# Shaping a minibinder for an Acinetobacter DNA-binding protein

The target is a DNA-binding protein from Acinetobacter, possibly a single domain of it. Its site offers strands for backbone pairing, flanked by loops and a helix.

Target: MPEFVVTIDADSAPQIVLGQKLFGGTVTALKLEKRKLVSVAELVAKYGFSDETIRTKLAAINQGSNGKHMYDPDAADELLRKQQRRRGPKRIN

Starting 64-residue minibinder: DNWRLSIELDTPYGRYEIAYARNADGSFAIYIYRIDKDGNKRLKEAYKYDAKEKTARFRFRYDQ

However plausible, these structures and binding effects are computed, not measured. Each variant is made from, and compared with, the template: the best design so far. Substituted residues are the binder's, and the partners they contact are the target's.

## Isoleucine 7 to valine

Ile7, in strand 1, rests against target Ile16 and Val27. Would valine strengthen predicted binding?

Result: No, it stays about the same. Valine keeps both contacts, so the extra methyl group seems dispensable.

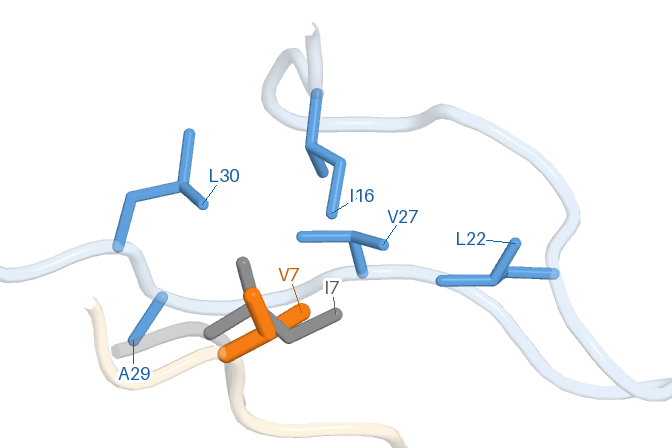
Isoleucine 7 (gray) to valine (orange), with target Ile16, Val27 and Leu30 in blue. The close-ups each come from a single predicted structure, whose polar contacts are dashed; the text goes by what most predictions agree on, which may be fewer bonds.

## Glutamate 8 to aspartate

Glu8, in strand 1, pairs its backbone with target Thr28 and Ala29. Is the aspartate variant predicted to bind worse?

Result: No, they are comparable. The pairing survives, probably because it needs no particular side chain.

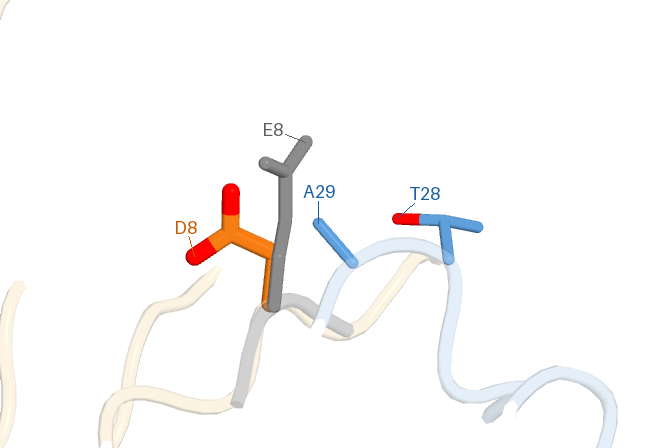
Glutamate 8 to aspartate, beside target Thr28 and Ala29.

## Aspartate 1 to serine, asparagine 2 to aspartate, isoleucine 7 to valine, phenylalanine 60 to isoleucine

At the binder's tip, Asp1 salt-bridges target Lys34, and Asn2 contacts Arg35 and Leu37. Ile7 meets Ile16 and Val27, while strand 5's Phe60 meets Phe4 and Phe23. How do these substitutions alter the interaction?

Result: The predicted interaction is enhanced, and this becomes the template. Ser1 lets go, Asp2 touches Arg35, Val7 adds Leu30, and Ile60 lies against Val6 and Phe23. No single substitution can take the credit.

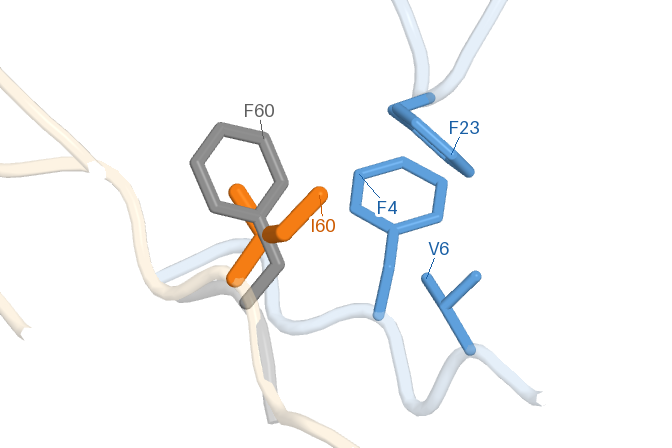
Phenylalanine 60 to isoleucine, with target Phe4, Val6 and Phe23.

## Threonine 55 to histidine, arginine 59 to histidine

In strand 5, Thr55 touches target Thr7, and Arg59 salt-bridges Glu3. Would histidines strengthen modelled binding?

Result: No, it holds level. His55 hydrogen-bonds to Asp9 and His59 to Glu3, perhaps offsetting the lost salt bridge.

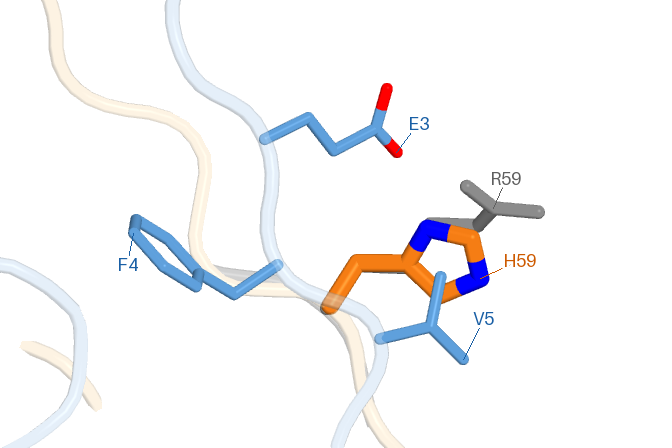
Arginine 59 to histidine, with target Glu3 and Val5.

## Valine 7 to isoleucine

Val7 sits among target Ile16, Val27 and Leu30. Is the reverted variant predicted to bind worse?

Result: No, they are comparable, with the same contacts. Valine stays, though the earlier gain probably comes from its companion substitutions.

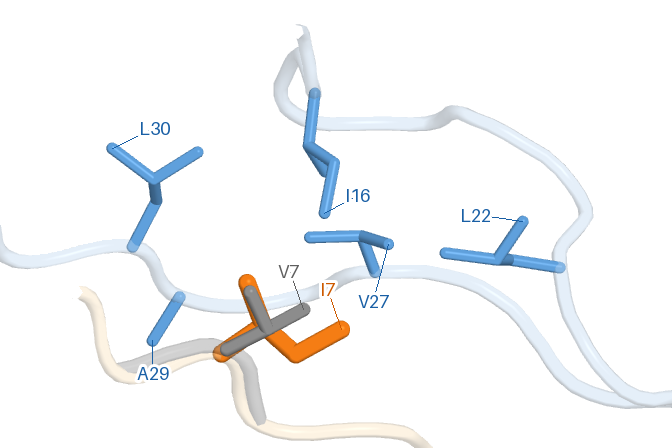
Valine 7 to isoleucine, among target Ile16, Val27 and Leu30.

## Leucine 9 to asparagine, arginine 59 to asparagine

Leu9, in strand 1, contacts target Phe23 and Val27; Arg59 contacts Glu3 and Val5. How do asparagines alter the interaction?

Result: The computed interaction is essentially unaltered. Asn9 hydrogen-bonds to the Leu22 and Thr26 backbones, and Asn59 to Glu3, possibly compensating for lost packing and charge pairing.

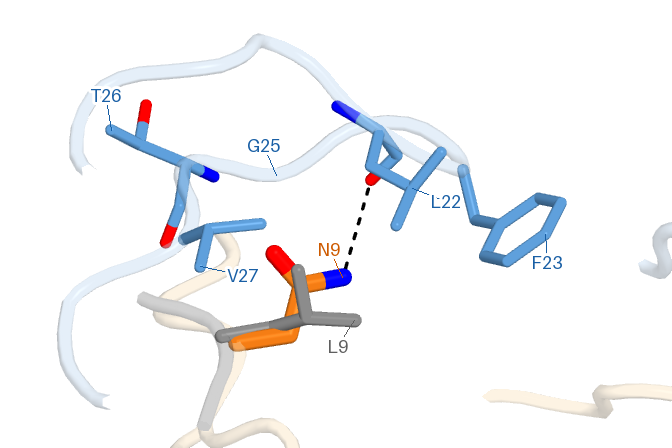
Leucine 9 to asparagine, with target Leu22, Phe23 and Thr26.

## Glutamine 64 to phenylalanine

The binder's terminal Gln64 has no lasting target contact. Would phenylalanine strengthen predicted binding?

Result: No, it stays about the same. The ring finds no stable partner either.

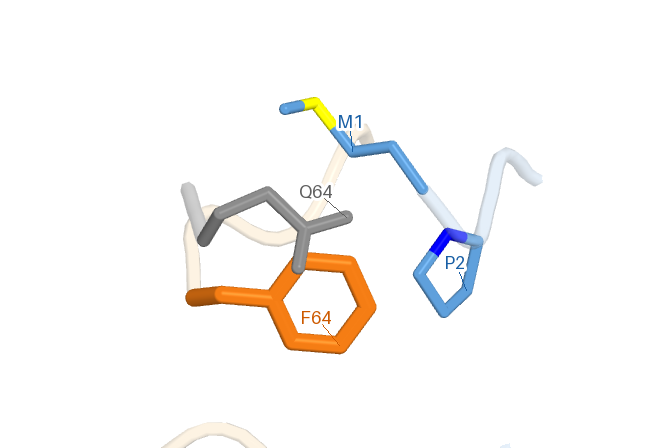
Glutamine 64 to phenylalanine, with target Met1 and Pro2.

## Leucine 5 to glycine

Leu5, in strand 1, nestles against target Pro14 and Leu32. Is the glycine variant predicted to bind worse?

Result: Yes, worse, so leucine stays. Gly5 only grazes Lys31 and Leu32. Removing the side chain likely leaves a hydrophobic patch uncovered and loosens the strand.

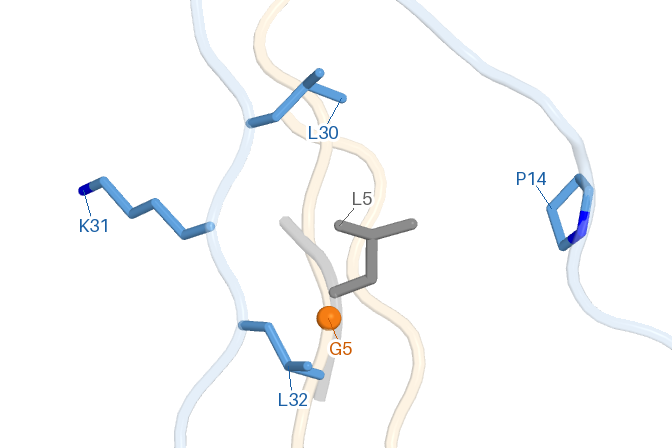
Leucine 5 to glycine, with target Pro14 and Leu32.

## Tyrosine 62 to leucine

Tyr62, in the binder's tail, touches target Pro2, Phe4 and Phe23, hydrogen-bonding to Phe23's backbone. How does leucine alter the interaction?

Result: The modelled interaction hardly changes. Leu62 loses Phe23 but keeps the other contacts, including backbone pairing with Pro2, which apparently suffices.

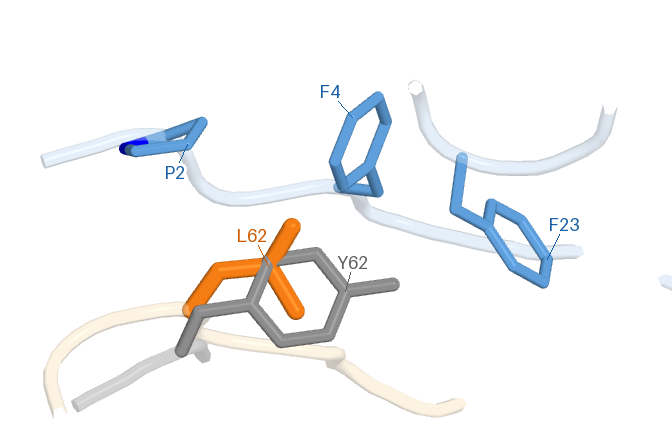
Tyrosine 62 to leucine, with target Pro2, Phe4 and Phe23.

## Arginine 57 to tryptophan

Arg57, in strand 5, leans on target Val5. Would tryptophan strengthen computed binding?

Result: No, it remains similar. Trp57 leans on Thr7 instead, seemingly an even trade.

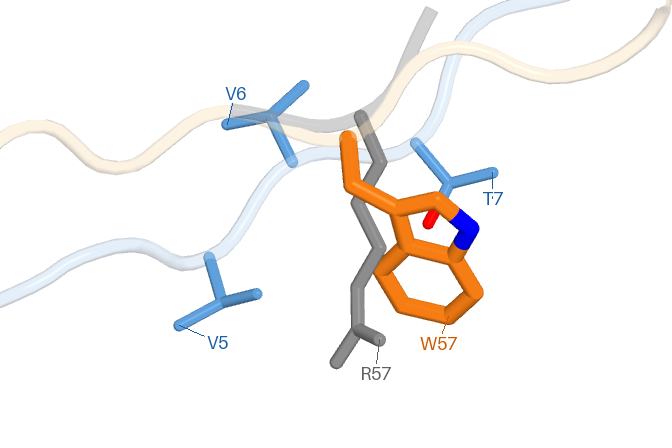
Arginine 57 to tryptophan, with target Val5 and Thr7.

## Arginine 42 to tyrosine

Arg42, in strand 4, just brushes Glu78 on the target's helix. Is the tyrosine variant expected to bind worse?

Result: No, they are comparable. Tyr42 makes no persistent contact, suggesting this side chain contributes little.

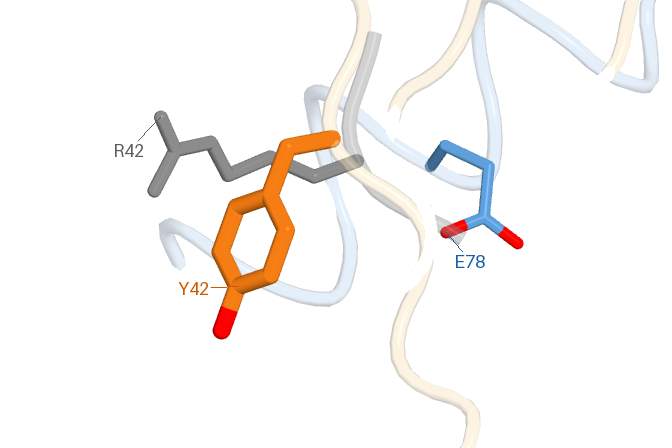
Arginine 42 to tyrosine, with target Glu78.

## Tyrosine 20 to phenylalanine, asparagine 40 to arginine

Tyr20, in strand 2, lies against target Ile8 and Pro14; Asn40, in strand 4, has no regular partner. How does this pair alter the interaction?

Result: The predicted interaction is enhanced, and both carry forward. Phe20 keeps its contacts, while Arg40 approaches the similarly charged Arg81. Shedding a hydroxyl may suit the nonpolar patch, but neither substitution is tested alone.

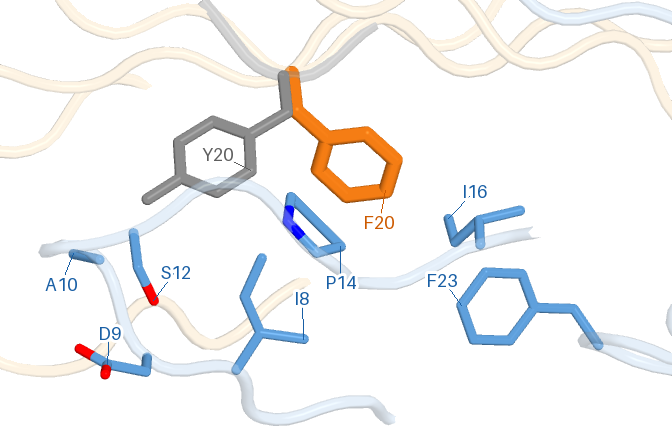
Tyrosine 20 to phenylalanine, with target Ile8, Pro14 and Ile16.

## Tryptophan 3 to tyrosine

Trp3, in strand 1, covers target Ser12, Ala13, Pro14 and Leu32. Would tyrosine strengthen modelled binding?

Result: Yes, and it joins the template. Tyr3 keeps all but Ser12. The smaller ring may fit more easily, though the contacts do not explain the gain.

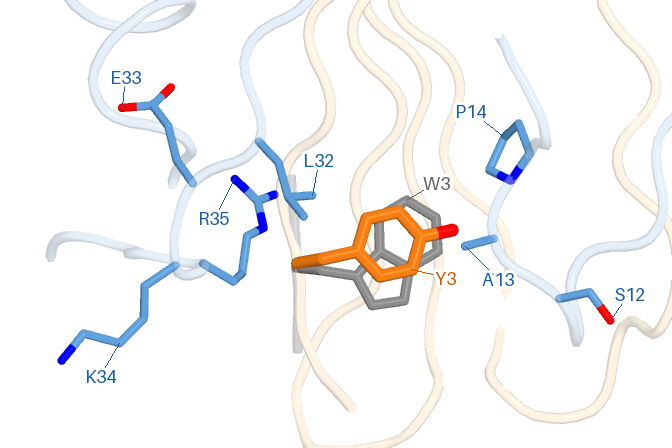
Tryptophan 3 to tyrosine, with target Ala13, Pro14 and Leu32.

## Phenylalanine 20 to isoleucine, arginine 22 to methionine, phenylalanine 28 to tyrosine, glutamate 53 to valine

In strand 2, Phe20 meets target Ile8 and Pro14, and Arg22 hydrogen-bonds to Ala10's backbone. Strand 3's Phe28 touches Ile8, and loop residue Glu53 skims Ala10. Is this variant predicted to bind worse?

Result: Yes, far worse, and it is dropped. Ile20 scarcely reaches Ile8, Met22 loses the hydrogen bond, Tyr28 shifts to Ala10, and Val53 remains peripheral. Poorer packing around Ile8 and Pro14 may contribute, but the causes cannot be separated.

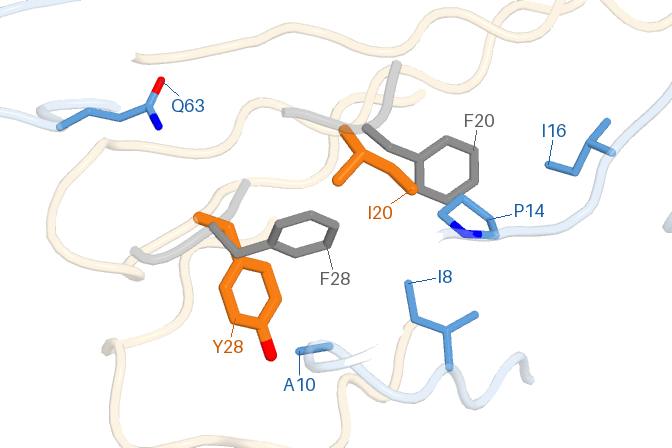
Phenylalanine 28 to tyrosine and phenylalanine 20 to isoleucine, with target Ile8, Ala10 and Pro14.

## Glutamate 8 to leucine, asparagine 23 to isoleucine, alanine 56 to asparagine, tyrosine 62 to leucine

Backbone bonds join Glu8 to target Thr28 and Ala29, strand 5's Ala56 to Ile8, and Tyr62 to Pro2. Strand 2's Asn23 hydrogen-bonds to Arg35 and Gln63. How do these substitutions alter the interaction?

Result: The computed interaction is greatly diminished, so the template stands. Leu8 and Asn56 stay paired, but Ile23 and Leu62 lose their positions' hydrogen bonds. Since Leu62 alone is tolerated in an earlier template, the other substitutions or the combination are likelier causes.

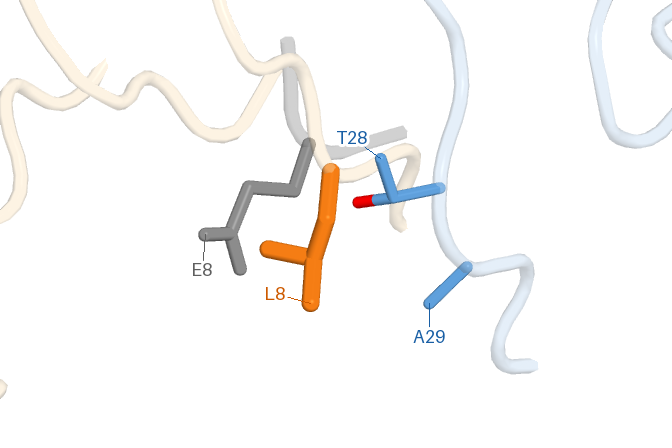
Glutamate 8 to leucine, beside target Thr28 and Ala29.

## Phenylalanine 28 to serine

Phe28, in strand 3, rests on target Ile8. Would serine strengthen predicted binding?

Result: Yes, and this becomes the template. Ser28 gives up Ile8, and its backbone hydrogen-bonds to Gln63. A smaller side chain may let the strand settle against that target loop.

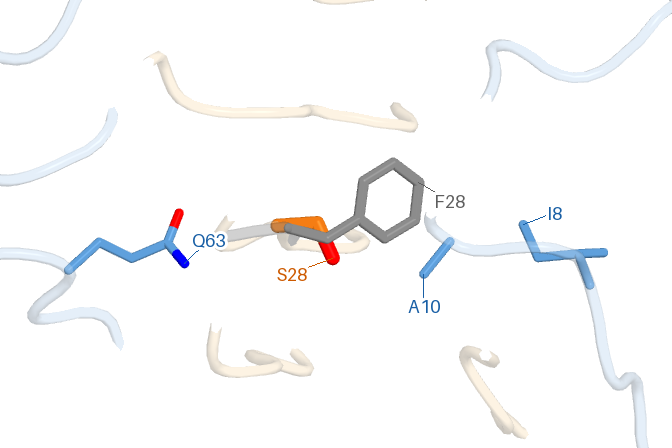
Phenylalanine 28 to serine, with target Ile8 and Gln63.

## Leucine 9 to methionine, tyrosine 33 to lysine

Leu9 contacts target Phe23 and Val27. Strand 3's Tyr33 rests on Ala75 in the target's helix and hydrogen-bonds to its backbone. Is this variant expected to bind worse?

Result: Yes, far worse, and it is dropped. Met9 adds Leu22 and Thr26, while Lys33 trades Ala75 for a salt bridge with Asp74. Binder Asn23 and Ser28 also lose their bonds to Gln63. Crowding by methionine or a disturbed helix contact could be responsible.

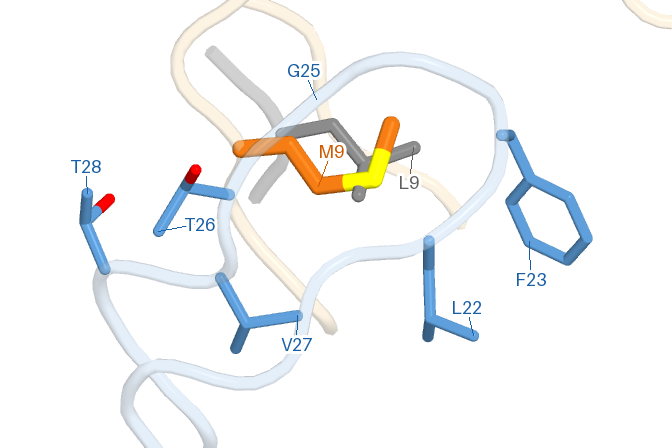
Leucine 9 to methionine, with target Leu22, Phe23 and Val27.

## What this target wants

The best design is the Ser28 variant, which also carries Ser1, Asp2, Tyr3, Val7, Phe20, Arg40 and Ile60. Its modelled interface is confident, and its predicted binding is far better than the starting design's.

Final design: SDYRLSVELDTPYGRYEIAFARNADGSSAIYIYRIDKDGRKRLKEAYKYDAKEKTARFRIRYDQ

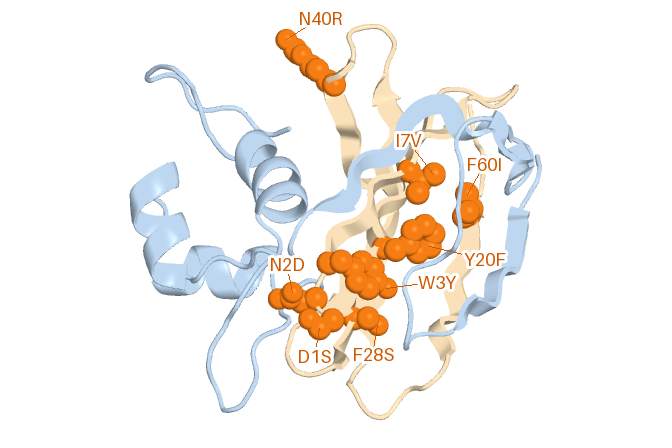
The final complex, with the target pale blue, the binder pale orange and changed side chains as orange spheres.

The predictions favor backbone pairing along binder strands 1 and 5, supported by nonpolar side chains: leucine at 5, valine or isoleucine at 7, and probably phenylalanine at 20. They prefer tyrosine to tryptophan at 3, and small serine to phenylalanine at 28. Binder Arg22, Asn23 and Tyr33 supply hydrogen bonds that look worth keeping, though that evidence comes from combined substitutions.

Binder positions 42, 57 and 64 accept aromatic rings without predicted benefit. The predictions argue against removing the side chain at 5, and against combinations that uncover target Ile8 and Pro14 or sacrifice hydrogen bonds to target Arg35, Gln63 and Ala75, even when new contacts appear elsewhere.